# Substitutions in a minibinder against a Moraxella Sel1 repeat family protein

The target was a Sel1 repeat family protein from Moraxella.

Target sequence: MKKPIALFLIATLFGLVGCGDDKKSEEMEFREAEKLLFVDNNCTKAIPAIEKMAHQNKNSGLTLQGLMYERGLCQEIDIEKAIQSYEKATNDNYAPAMNALAGLYLSQNYKNLSGDYAVDKAIELLKKSIDKNQNSHAMLLMGKIYYDDTYQHKDIEKAKFWLNKAHENGDSNAKVLLDRISS

Starting binder sequence: MDEELLEILREEPEFLRIFFGDEVVSNETFERFLDKYSEEELKSYTRNELLLALARFIVIEKAKKEEE

In silico complex, binder last:
């Protein structure tokens, strides 16, 4: 019988362990950046760490850079730069950035800059995020879009649909809004 | 509790779930955050100070879970 045990050798040769190490190294780099920004409150070290990640097009770094510009953390508020940072990560279908950019399009700061909310852009991003991960939070935001007249999209049936899905996926805040619709 | 503070305390944990995920920014985590601070103390904070205080608490809680 000449059927080799090549399947075992092939799995070893593909270096399946190596793929995990690269992802783990980026995750550790991100955790150091978030520690510098949030725990140490050290802008001198946080800025270059986050900008290095963002320059390398690492999605988690681009998302932290967007957060710094959107909320004015270690940087002055710059909504246009926040959008640019988030957009790079959304082009790679990074769900946290899609949720963040959608939230930004629904924010007062964006309305002040552009004259109106970008509701249809937010809906598009949230639907993509629901297809990837972070689905319960994106579903909550969809529900909020239809919940009242804030975004000129009020539709109670759509709000119930998305808030029920968010609740079914573990978002307890959705229950609060559902109860308000019923009262 | 102050209505403005309540609105901020609803919105900021939701915003942070974007970055840290629902597992870390749970209702239980938020309840423990509220146990650490008095209402008077939280009312003295700006919106960004509240965001940073909550984010700091979350990152520390994440680190504790990783030790277990």

Nothing was measured in a lab: the structures and the effect of every substitution were computed predictions.

## Arg56Phe

With Arg56Phe in helix 4 of the binder, computed binding went down sharply. In the starting design, Arg56 had hydrogen-bonded to the backbone of the target's Phe38 and rested against Phe38 and Val39. The variant could not be placed reliably on the target. A rigid ring with no hydrogen-bond donor probably made a poor substitute for a flexible, charged side chain. The starting design remained the parent, the best so far and the basis for the next substitution.

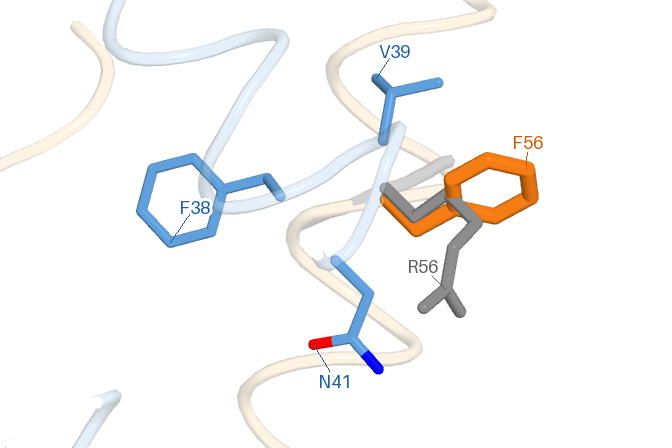
Arg56Phe laid onto the parent's pose, with the old side chain in gray, the new one in orange and the target's Phe38, Val39 and Asn41 in blue. Each close-up shows one of several predicted models, with close polar atoms joined by dashes; the description keeps to bonds found in a majority of the models.

## Phe15Val and Asn27Ala

Phe15Val in helix 1 and Asn27Ala in helix 2 together increased predicted affinity. Phe15 had lain against the target's Leu67 and Arg71, whereas the smaller valine reached only Leu67. Asn27 had hydrogen-bonded to the target's Ser172, and alanine held that partner through its backbone.

The binder also shifted. Its Glu14 left the target's Asn173 and the like-charged Asp171 and formed a salt bridge with Lys144, while its Phe19 gained packing on the target's Phe38 and Leu64. This reseating may explain the gain, but neither substitution could be credited alone. Both were carried forward.

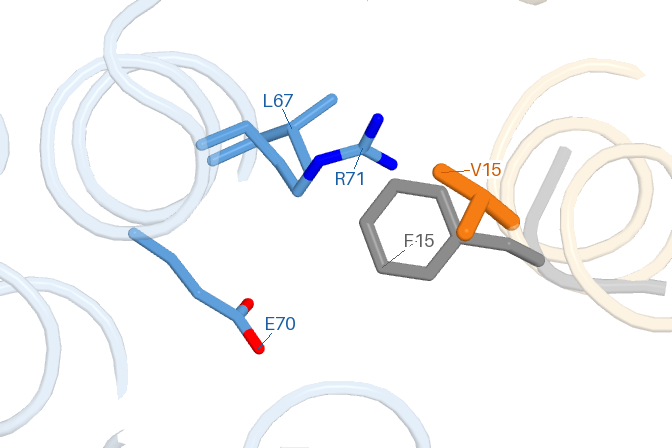
Phe15Val with the target's Leu67, Glu70 and Arg71.

## Leu51Arg

The design carrying Leu51Arg in helix 4 scored far below the parent. Leu51 had made only light contact with the target's Phe38, Arg71 and Leu73, yet without it no dependable binding arrangement emerged. Arginine plausibly brought too much length into a partly hydrophobic spot, along with a positive charge next to Arg71. Leucine stayed.

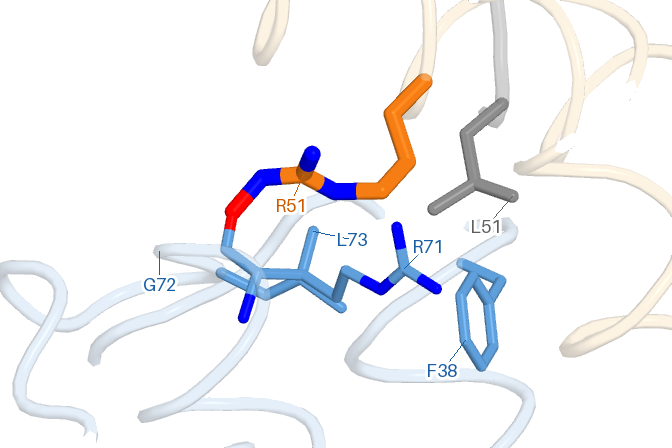
Leu51Arg with the target's Phe38, Arg71, Gly72 and Leu73.

## Arg17Leu and Glu67Tyr

Computed binding went down when Arg17Leu in helix 1 was combined with Glu67Tyr in helix 4. Arg17 had packed against the target's His137 and Asp171 and formed a salt bridge with the latter; leucine found no lasting partner. Binder position 67 had no consistent contact as either residue.

The binder moved, bringing its Leu52 onto the target's Leu73 and its Val59 onto Glu34, while its Val15 came off the target's Leu67. Losing the arginine's contacts seemed the likelier cause of the decline, though the paired change left that open. Neither substitution was kept.

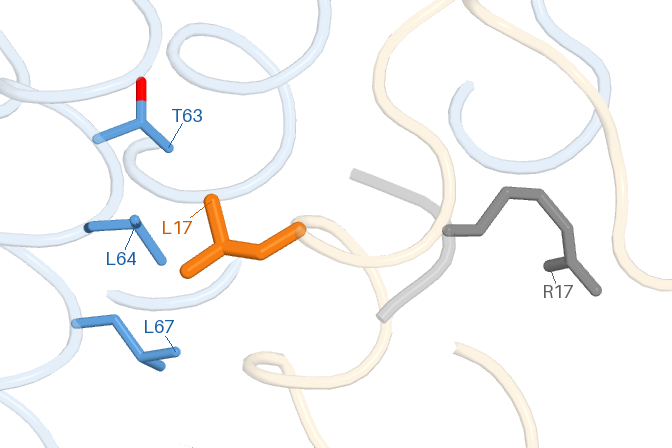
Arg17Leu, with the old binder laid onto the new pose and the target's Thr63, Leu64 and Leu67 drawn.

## Ile18Asn and Lys62Arg

Pairing Ile18Asn in helix 1 with Lys62Arg in helix 4 gave a design that scored above the parent. Ile18 had touched the target's Pro96, Ala100 and His137, and asparagine retained only Ala100. Lys62 had merely sat near the like-charged Arg31 of the target. Arginine was still close to that charge, but it packed against Arg31 and formed a salt bridge with the target's Glu34.

Elsewhere, the binder's Glu66 regained a salt bridge with Arg31, while its Val15 and Phe19 lost packing on the target's Leu67 and Phe38, respectively. The added charge pairs may have outweighed the lost hydrophobic contact, although the two substitutions were not separated. Both passed into the new parent.

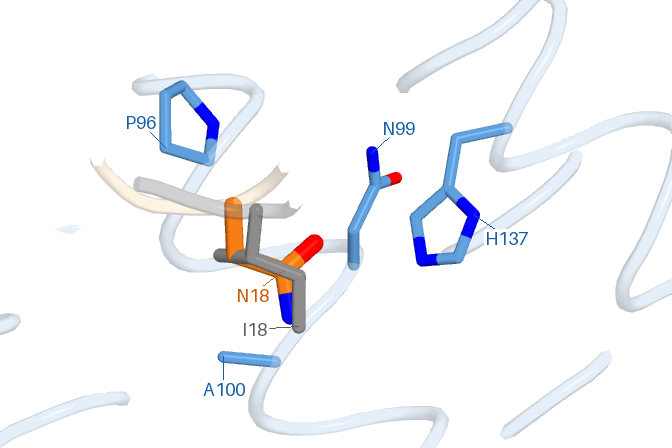
Ile18Asn with the target's Pro96, Asn99, Ala100 and His137.

## Phe19Gln

Predicted affinity decreased with Phe19Gln in helix 1. The phenyl ring had sat on the target's Thr63, Leu64 and Leu67. Glutamine only grazed those residues, along with Phe30 and Ser60. A slender, flexible amide probably covered this largely nonpolar surface less well than a flat ring, and Phe19 was retained.

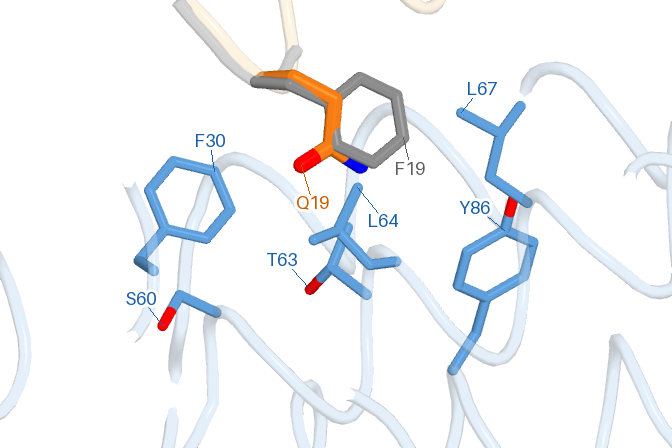
Phe19Gln with the target's Phe30, Ser60, Thr63, Leu64, Leu67 and Tyr86.

## Phe20Tyr

Phe20Tyr, also in helix 1, made computed binding go up. Phe20 had packed against the target's Glu34 and Phe38. Tyrosine gave up Phe38 but stayed against Glu34 and added a hydrogen bond to it, while the binder's Asn18 gained packing on the target's Asn99. The hydroxyl likely helped by giving the carboxylate a polar partner without sacrificing the ring. This design became the parent.

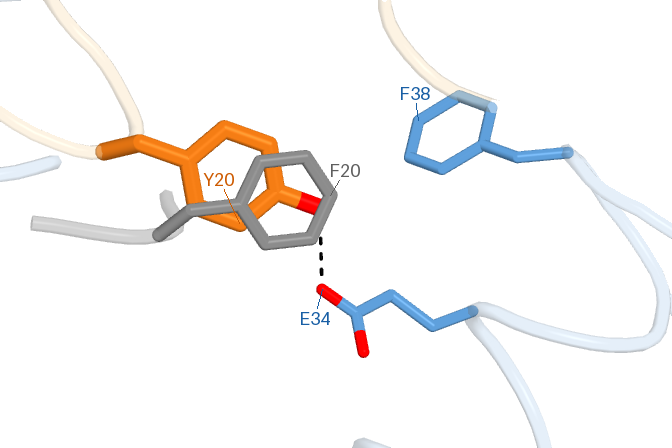
Phe20Tyr with the target's Glu34 and Phe38.

## Arg17Glu

Reversing the charge with Arg17Glu produced a design that scored below the parent. By this stage Arg17 lay against the target's His137 and hydrogen-bonded to Asn173. Glutamate preserved both interactions but placed a negative charge near the target's Asp171. That repulsion was the most plausible cost, and the substitution was dropped.

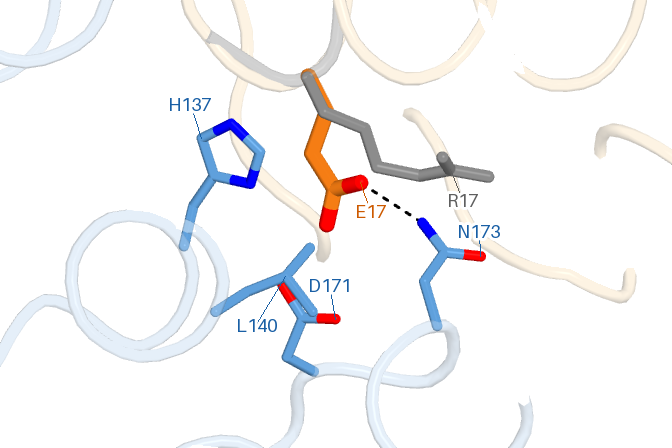
Arg17Glu with the target's His137, Leu140, Asp171 and Asn173.

## Arg17His

With Arg17His, predicted affinity decreased as well. Histidine still touched the target's His137 but lost the hydrogen bond to Asn173. That bond could not be the whole story, since glutamate had kept it and also fallen short. Taken together, the variants suggested that both length and positive charge suited this spot near Asp171. Arg17 remained.

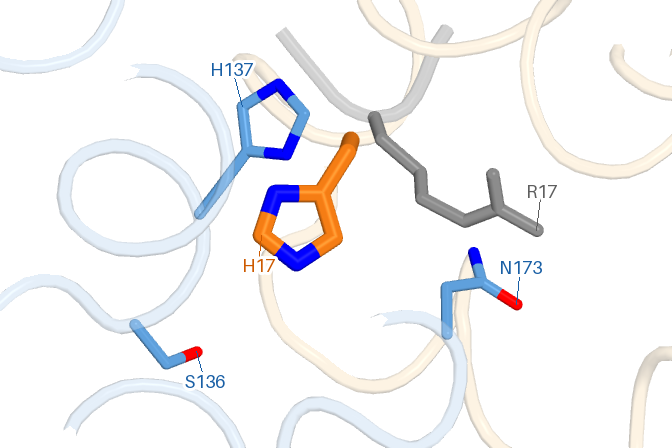
Arg17His with the target's Ser136, His137 and Asn173.

## Phe19His

Phe19His left computed binding about level with the parent. Phenylalanine had been resting on the target's Phe30, Thr63 and Leu64. Histidine instead packed against Thr63, Leu67, Tyr86 and Ala100 and hydrogen-bonded to Tyr86, and the binder's Asp22 picked up contact with the target's Ser172. Set beside the glutamine result, this implied that the site tolerated polarity if it came on a flat ring. With no clear gain, Phe19 stayed.

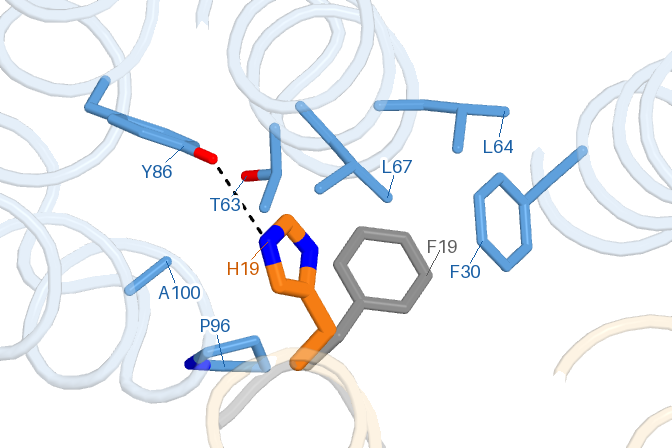
Phe19His with the target's Phe30, Thr63, Leu64, Leu67, Tyr86, Pro96 and Ala100.

## Asn18Tyr

Asn18Tyr brought a large decrease in predicted affinity. In the parent, Asn18 fitted against the target's Asn99 and Ala100 and hydrogen-bonded to His137. Tyrosine packed on Pro96, Asn99 and Ala100 but lost the hydrogen bond. Because isoleucine had served here earlier without such a bond, the ring's bulk probably contributed to the drop. Asparagine was kept.

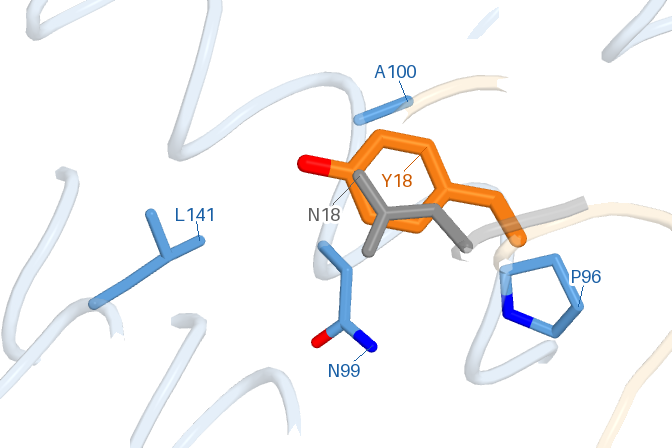
Asn18Tyr, with the old binder laid onto the new pose and the target's Pro96, Asn99, Ala100 and Leu141 drawn.

## Glu66Leu

The Glu66Leu design, altered near the end of helix 4, scored about the same as the parent. The salt bridge to the target's Arg31 disappeared and leucine made no regular contact, while the binder's Ile60 gained packing on the target's Val39. Either the bridge contributed little or the new packing offset its loss. The parent was unchanged.

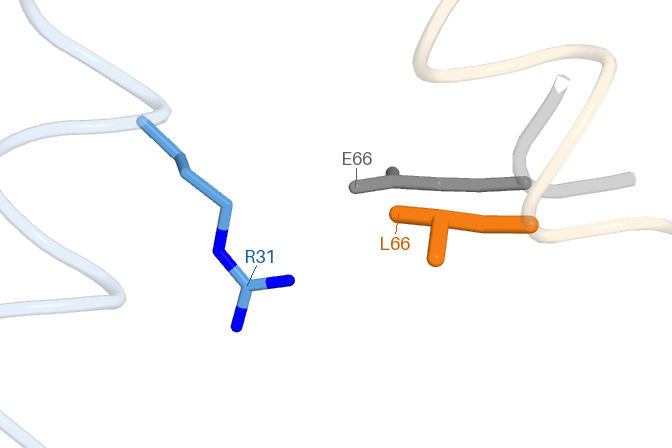
Glu66Leu with the target's Arg31.

## Pro13Ala

Computed binding went up with Pro13Ala in helix 1. Neither residue made a persistent contact with the target, so direct interactions did not explain the result. Other binder residues did gain packing: Glu14 on the target's Leu141, Arg17 on Asn173 and Asp22 on Ser172. Alanine restores a backbone amide hydrogen and favors helices, so it may have let this segment settle more closely. The substitution was carried forward.

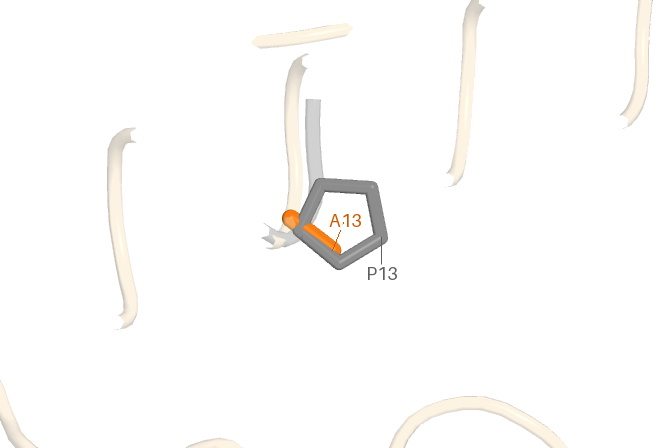
Pro13Ala, with no target residue near enough to be drawn.

## Arg10Glu

Predicted affinity held roughly steady with Arg10Glu in helix 1. Arg10 had sat close to the like-charged Arg180 of the target, and glutamate turned that encounter into a salt bridge. The apparently better pairing brought no benefit, perhaps because the binder's Glu7 already paired with Arg180 in the parent. Arg10 was left in place.

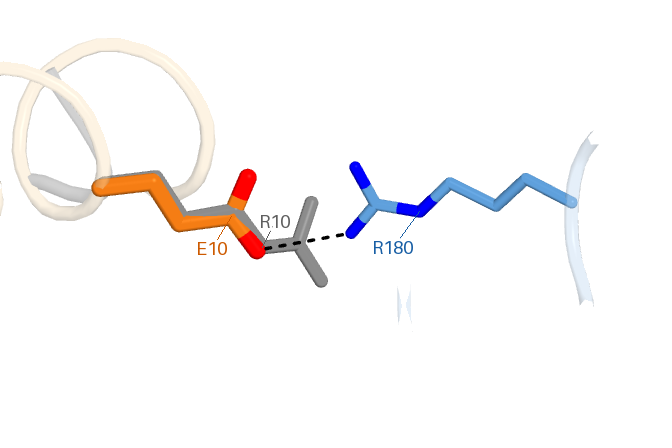
Arg10Glu with the target's Arg180.

## Arg56Lys

Arg56Lys scored on a par with the parent. Arg56 now packed on the target's Val39 and hydrogen-bonded to its backbone; lysine kept only the packing. The bond therefore seemed dispensable, and the earlier collapse with phenylalanine more likely reflected shape or lost charge. Lysine was not adopted.

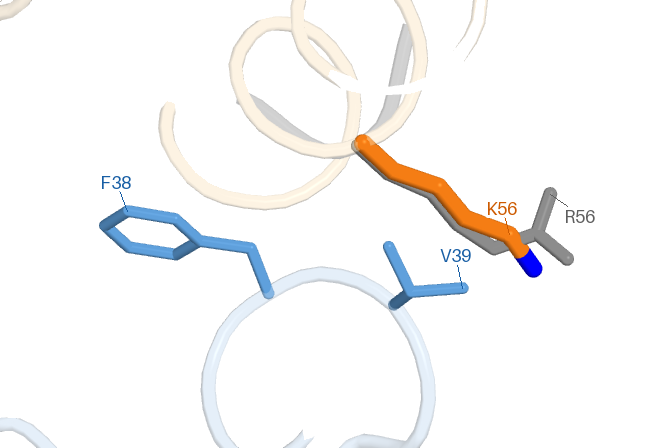
Arg56Lys with the target's Phe38 and Val39.

## The resulting design

The best design overall carried Pro13Ala, Phe15Val, Ile18Asn, Phe20Tyr, Asn27Ala and Lys62Arg. It scored far above the starting design, and its interface was predicted with confidence.

Final binder sequence: MDEELLEILREEAEVLRNFYGDEVVSAETFERFLDKYSEEELKSYTRNELLLALARFIVIERAKKEEE

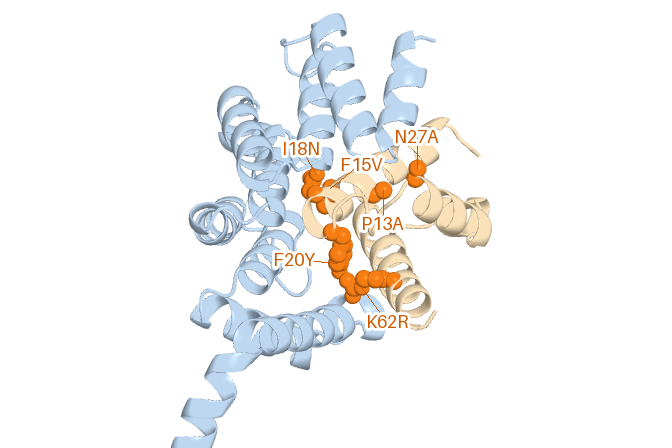
The whole final complex, with the target in pale blue, the binder in pale orange and the side chains that differ from the start as orange spheres.

## What the predictions favored on this target

Helix 4 of the binder covered the target's Phe38, Val39 and Leu73 with Leu51, Leu52, Ala55 and Val59, of which only Leu51 was varied. The predictions favored keeping that leucine, with a long, flexible, positive side chain at binder position 56. Arginine at 51 and phenylalanine at 56 were the substitutions to avoid. The target's Glu34 was well served by a salt bridge from Arg62 and by the ring of Tyr20, which hydrogen-bonded to it when introduced.

Along binder helix 1, the predictions favored arginine at 17 beside the target's His137, Asp171 and Asn173, a compact residue such as asparagine at 18 against Asn99 and Ala100, and a phenylalanine or histidine ring at 19 over Thr63 and its neighbors. They disfavored glutamate or histidine at 17, tyrosine at 18 and glutamine at 19. Alanine was preferred to proline at 13, while the smaller residues at 15 and 27 were supported only as a pair.

Adding a salt bridge to the target's Arg180 or removing one from Arg31 hardly changed computed binding. The predictions gave more weight to side-chain size, shape and charge at binder positions 17 to 20, 51 and 56.